Researcher: The target is a sulfurtransferase TusA family protein from Micrococcales, or possibly one domain of it: MSAETPAGTEPSATGERVLLDNRRIPCAVGLIKAARTIADLESGTVLEIWSRDRFAPMEIPIWAERDGHLATALGRRGRWPTGYYVFEVVKDALPG

The starting binder is an antibody Fv: VH: EVKLVESGGGLVKPGGSLKLSCAASGFTVSDFAMSWVRQTPEKRLEWVVSILANGTLDYLDSVKGRFTVSRDNARNILYLQMTSLRSEDTAMYFCARTLSKSSPSDSFIDVWGAGTSVTVSS VL: DVLMTQTPLSLPVSLGDQASISCRSSQTLEDLDGNNYLDWFLQKPGQSPKLLIYKASNRFSGVPDRFSGSGSGTDFTLKISRVEAEDLGVYYCFQAFLDEPTFGGGTKLEIK

Where do they meet?

Modeller: The structures and binding effects here are all computed, with nothing measured. Numbering runs sequentially along each chain. Binder residues carry HC or LC for heavy or light chain, and unprefixed residues are the target's.

The site centres on a strand, L74 to R77, and the following loop, G78 to G83. LC L32 pairs backbones with R76 and rests against L74, G75 and V86. LC D33 forms a salt bridge with R77, and LC D39 with R79. W80 lies against HC A33, HC S50, HC L52 and HC T98, while its backbone hydrogen-bonds to LC A96.

Researcher: Taking that as the template, is LC D31→N expected to increase affinity?

Modeller: No, a large decrease is expected, so the template stays. In CDR-L1, the aspartate leans on R77 and hydrogen-bonds to the G78 backbone. Asparagine does both and adds a bond to the R77 backbone, but HC S107 loses hold of R79. Removing a negative charge beside these arginines may cost something in this setting, though the local contacts don't explain so large a drop.

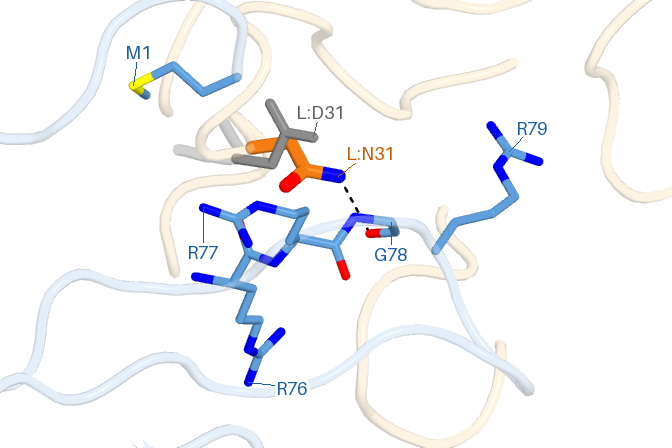
LC D31→N near target R76 to R79, with the old binder laid onto the new pose, the old side chain gray, the new one orange and target residues blue. These views use one predicted model apiece and draw its polar contacts as dashes; the description keeps to bonds found in a majority of the models.

Researcher: Predict how HC D58→W + LC D33→W + LC Q95→Y affects complex formation.

Modeller: It is predicted to be strongly disfavoured. No reliable pose emerges, so the new contacts are unknown. The variant gives up the acid that pairs with R77 and puts large rings at HC 58 and LC 95, where the template makes no lasting contact. Lost charge or crowding could be responsible, and no single mutation can be blamed.

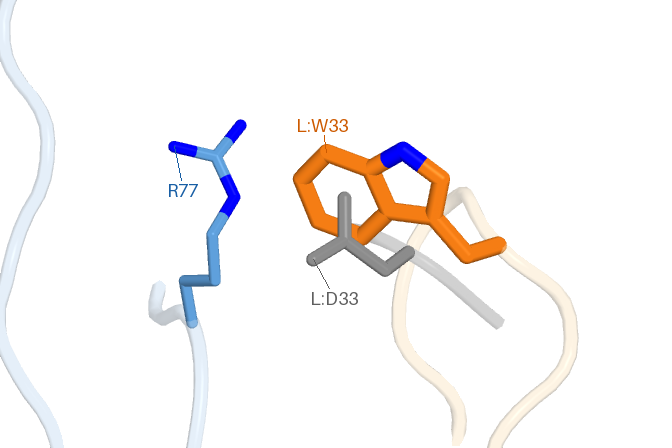
LC D33→W beside target R77, with the variant laid onto the earlier design's pose.

Researcher: Hypothetically, would HC S100→I + HC S107→M + LC Y37→L make binding worse or better?

Modeller: Worse, by prediction. In CDR-H3, HC 100 stays off the target, and methionine at HC 107 keeps serine's backbone bond and packing with R79. Leucine at LC 37 retains R79 but lacks tyrosine's contact with G78, and LC D31 lets go of R77 and G78. A looser CDR-L1 may be the cost, but the mutations aren't separated here.

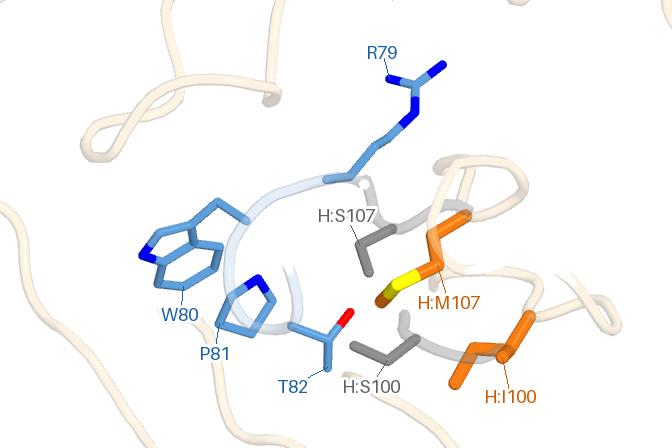
HC S107→M + HC S100→I with target R79 to T82.

Researcher: Does HC S107→Y + LC D33→E + LC Y37→M leave binding unchanged?

Modeller: No, predicted binding goes down. Tyrosine preserves the HC 107 contacts with R79. The longer glutamate keeps the R77 salt bridge but no longer nestles against that residue, and methionine reaches R79 without G78. LC D31 again disengages, which suggests that keeping the charge pair isn't enough to preserve this loop's fit.

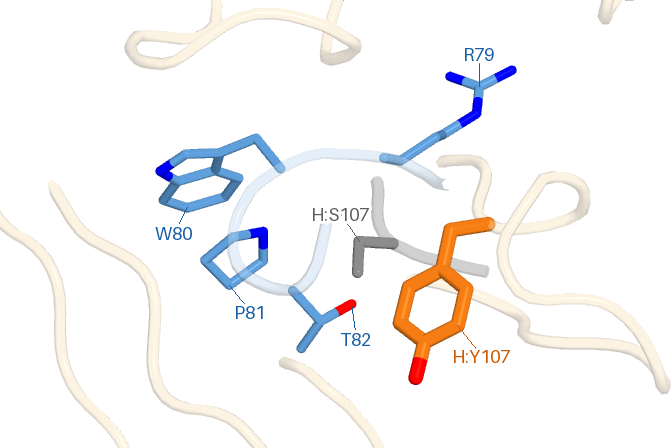
HC S107→Y with target R79 to T82.

Researcher: Evaluate the effect of HC N54→D on affinity.

Modeller: No discernible effect is predicted. Neither side chain at this CDR-H2 position holds a target contact, although HC D58 gains a hydrogen bond to W80. Even near so many arginines, an extra acid seems to offer little without a partner.

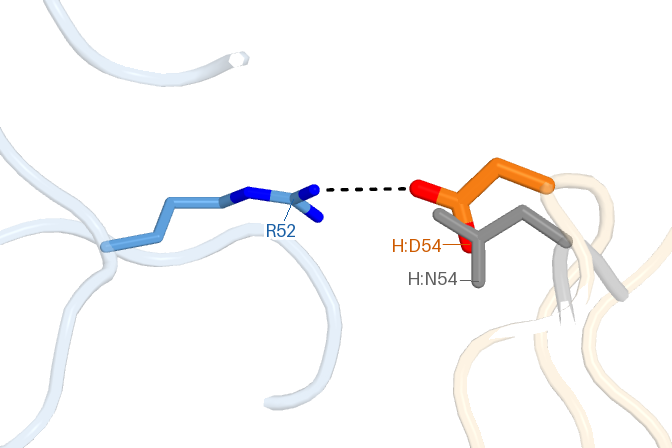
HC N54→D with target R52.

Researcher: Assuming HC S35→G + HC S107→N + LC L98→M were built, would it beat the template?

Modeller: Probably not; they are predicted to be even. Asparagine at HC 107 keeps R79, reaches P81 and hydrogen-bonds to T82. In CDR-L3, however, leucine's packing against R76, G83, Y84 and Y85 gives way to a methionine that only grazes R76 and W80. Glycine at HC 35 loses a faint touch on W80. Gains and losses may cancel.

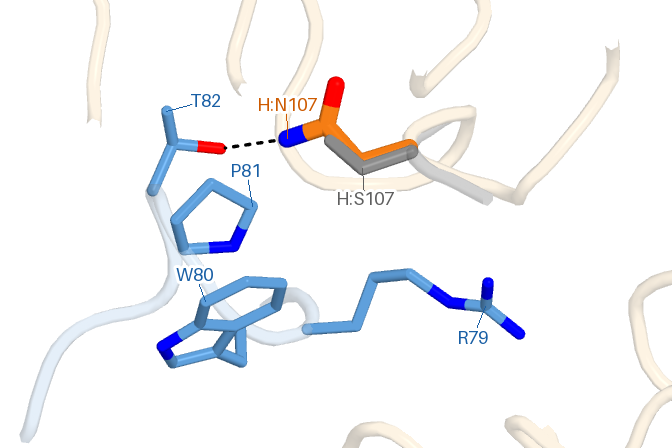
HC S107→N with target R79 to T82.

Researcher: Is LC A96→G expected to increase affinity?

Modeller: No, essentially no change is expected. This CDR-L3 residue bonds to W80 backbone to backbone, which glycine also does. The alanine methyl apparently adds little.

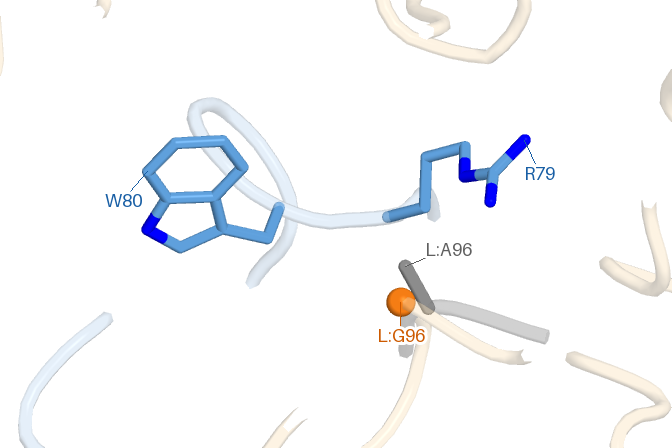
LC A96→G with target R79 and W80.

Researcher: What is the prediction for complex formation with HC S100→D?

Modeller: It is predicted to be about the same. Neither serine nor aspartate settles against the target, so the added charge presumably goes unused. The starting design is still the template.

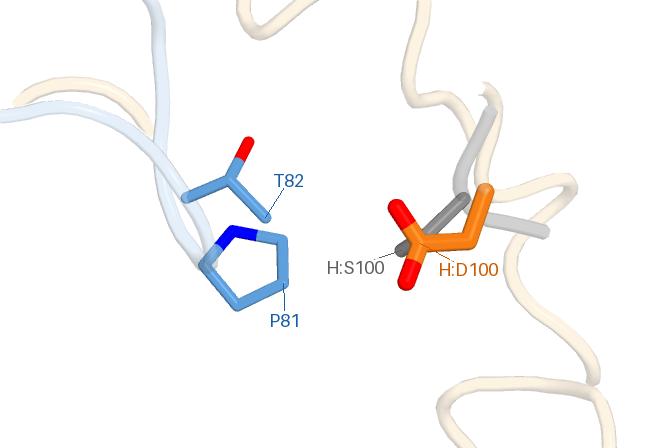
HC S100→D with target P81 and T82.

Researcher: Would HC T56→I + LC D31→N + LC D99→N make for a worse binder or a better one?

Modeller: Better, as modelled, and this becomes the template. LC N31 keeps the R77 and G78 contacts and adds packing and a hydrogen bond with R76. LC 99 trades its hydrogen bond to Y85 for a light touch on W80, while HC 56 has no stable contact before or after. Elsewhere, LC T28 bonds to R76, HC S107 bonds to the W80 backbone and LC F97 meets G83. HC K64 no longer sits near the like-charged R54, though LC D33 loses R77.

Closer engagement of R76 may explain the gain. LC D31→N alone is predicted to be very harmful, so its effect either depends on its companions or is outweighed by them.

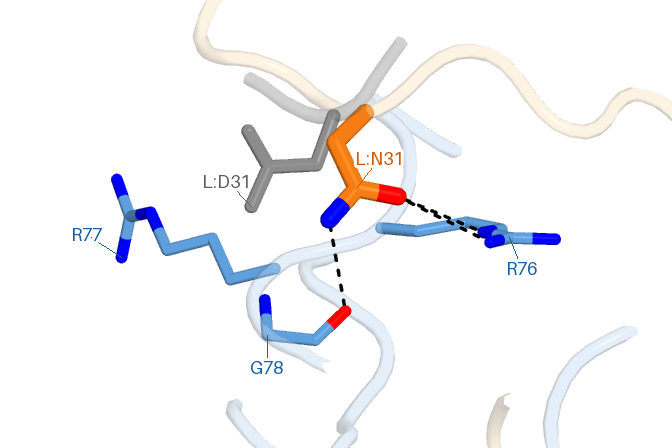
LC D31→N with target R76, R77 and G78.

Researcher: Does LC D39→K leave binding unchanged?

Modeller: No, predicted binding falls sharply, and the aspartate stays. It forms a salt bridge with R79, whereas the lysine variant has no dependable pose. The likely reason is that attraction to the arginine becomes repulsion.

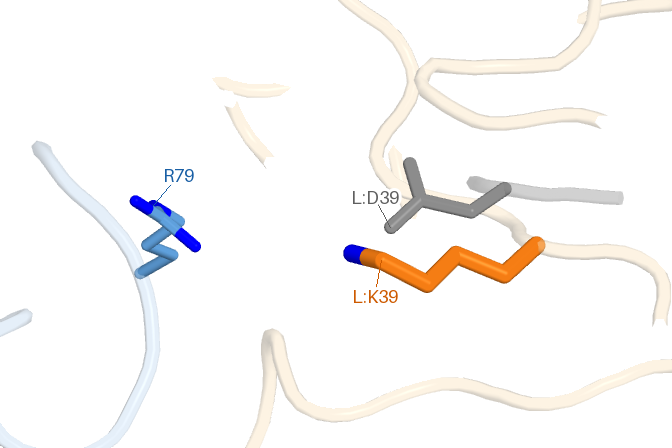
LC D39→K with target R79.

Researcher: How does LC L98→I affect affinity?

Modeller: Computed affinity decreases greatly. In this template the leucine lies against R52, R54 and Y85; with isoleucine, the complex cannot be placed with confidence. The side chains are the same size, so shape may matter, but there are no new contacts to show how.

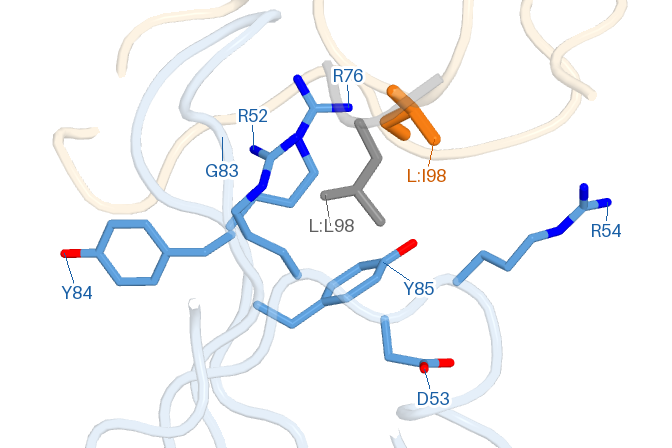
LC L98→I near target R52, R54, R76 and Y85, with the variant laid onto the earlier design's pose.

Researcher: If LC L98→T were built, would it beat the template?

Modeller: Most likely, yes. It is predicted to bind better and becomes the template. Threonine gives up leucine's packing and merely brushes R76 and W80, and the pose shifts. CDR-H2 gains contacts: HC L52 with T82, HC I56 with R52, and a salt bridge from HC D58 to R52. HC S50 loses its packing with W80, and the bonds from HC S107 to W80 and LC T28 to R76 go too.

Threonine branches next to the backbone just as isoleucine does, so branching alone can't explain their difference. A smaller, polar side chain may allow the new seating.

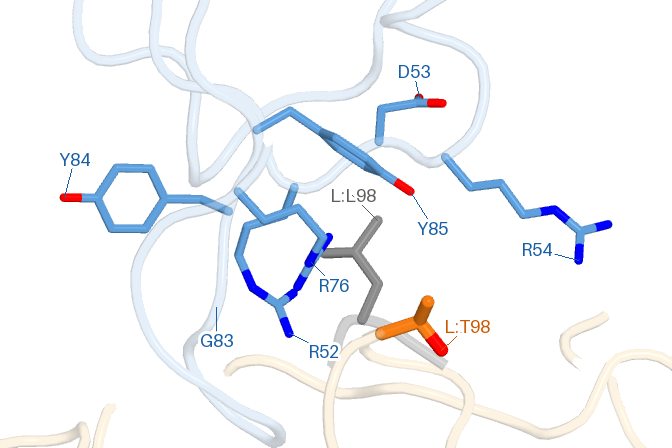
LC L98→T near target R52, R54, R76 and Y85.

Researcher: Is HC S105→T expected to raise affinity?

Modeller: No, it is expected to stay about level, so serine remains. Both residues only skim R79 from CDR-H3, and the extra methyl finds no evident use.

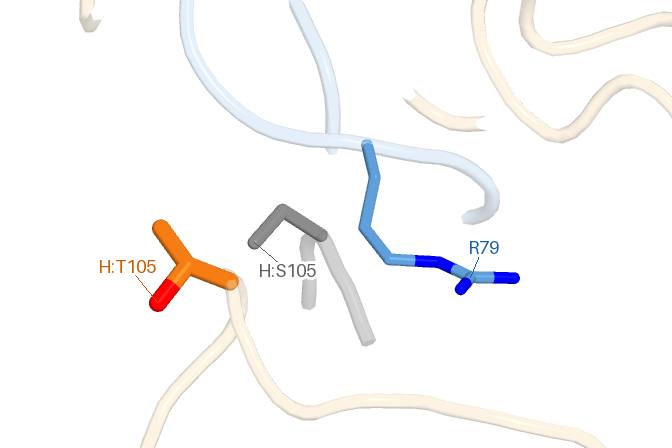
HC S105→T with target R79.

Researcher: Predict the outcome of LC Y37→L on complex formation.

Modeller: Complex formation is predicted to be favoured, and the mutation joins the template. Leucine keeps the packing with R79 and drops that with G78, whose backbone now hydrogen-bonds to LC D33. LC N31 eases off R76, and LC L32 off R77. Leucine can cover the nonpolar stem of an arginine, and removing the ring may let CDR-L1 resettle around G78. The earlier, poorer variant containing this leucine has other mutations and a different template, and either could account for the contrast.

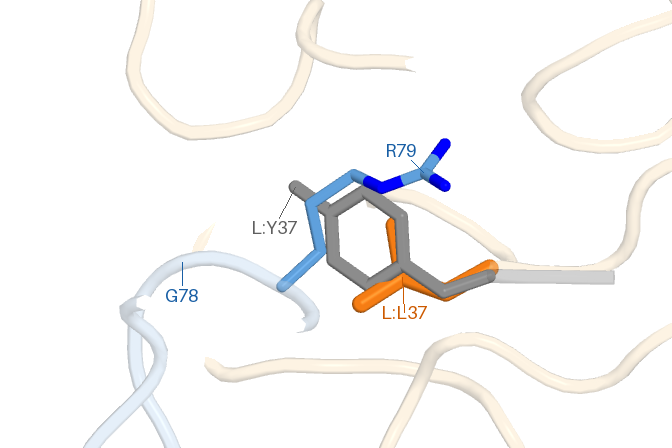
LC Y37→L with target G78 and R79.

Researcher: Hypothetically, is binding worse or better with HC S50→G?

Modeller: Worse, according to the prediction, so serine is kept. Either residue makes only marginal contact with W80, but the surroundings rearrange. HC A33 gains W80 and P81, and HC L52 gains W80 while losing T82. HC I109 leaves W80, and HC I56 leaves R24. Glycine's flexibility may unsettle CDR-H2, which would give serine a supporting role.

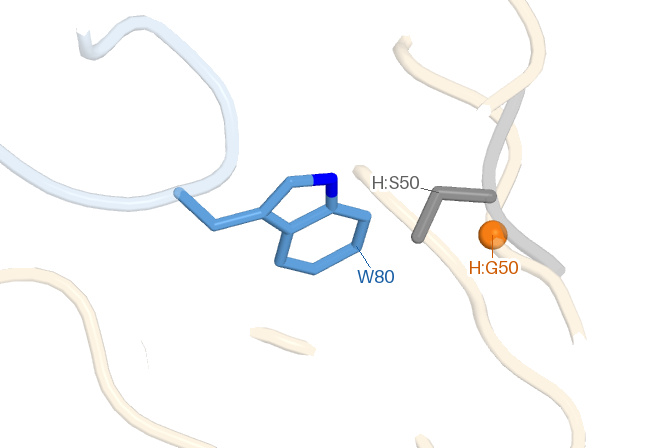
HC S50→G with target W80.

Researcher: Which design comes out best overall?

Modeller: The one carrying HC T56→I + LC D31→N + LC Y37→L + LC L98→T + LC D99→N. It is predicted to bind far better than the start, with a confidently modelled interface: VH: EVKLVESGGGLVKPGGSLKLSCAASGFTVSDFAMSWVRQTPEKRLEWVVSILANGILDYLDSVKGRFTVSRDNARNILYLQMTSLRSEDTAMYFCARTLSKSSPSDSFIDVWGAGTSVTVSS VL: DVLMTQTPLSLPVSLGDQASISCRSSQTLENLDGNNLLDWFLQKPGQSPKLLIYKASNRFSGVPDRFSGSGSGTDFTLKISRVEAEDLGVYYCFQAFTNEPTFGGGTKLEIK

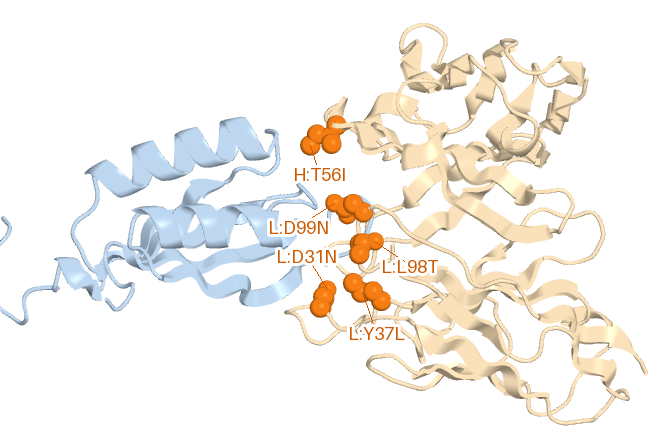
The whole final complex, with the target pale blue, the binder pale orange and the side chains that differ from the start as orange spheres.

Researcher: What does this target want from a binder?

Modeller: The predictions favour acids placed directly against its arginines: LC D39 with R79, HC D58 with R52 and HC D61 with R54. They favour aromatic and nonpolar walls around W80, supplied by HC W47, HC I109, LC F94 and LC P101. Aliphatic side chains cover the flanks, with LC L32 on the strand, LC L37 on R79, HC L52 on P81 and T82, and HC I56 on R24 and R52.

Hydrogen bonds involving the backbone align the site, linking LC L32 and LC F97 to R76, LC N31 and LC D33 to G78, HC S107 to R79, and LC A96 to W80. In CDR-L3, the favoured design has modest polar side chains: threonine at LC 98, and asparagine at LC 99, bonding to R76 and G83.

The predictions argue against a positive charge at LC 39, isoleucine at LC 98, glycine at HC 50, and bulky aromatics introduced together at HC 58, LC 33 and LC 95. Unpartnered acids bring no expected gain, and asparagine at LC 31 is favoured only in combination, so each mutation needs judging in the template that will carry it.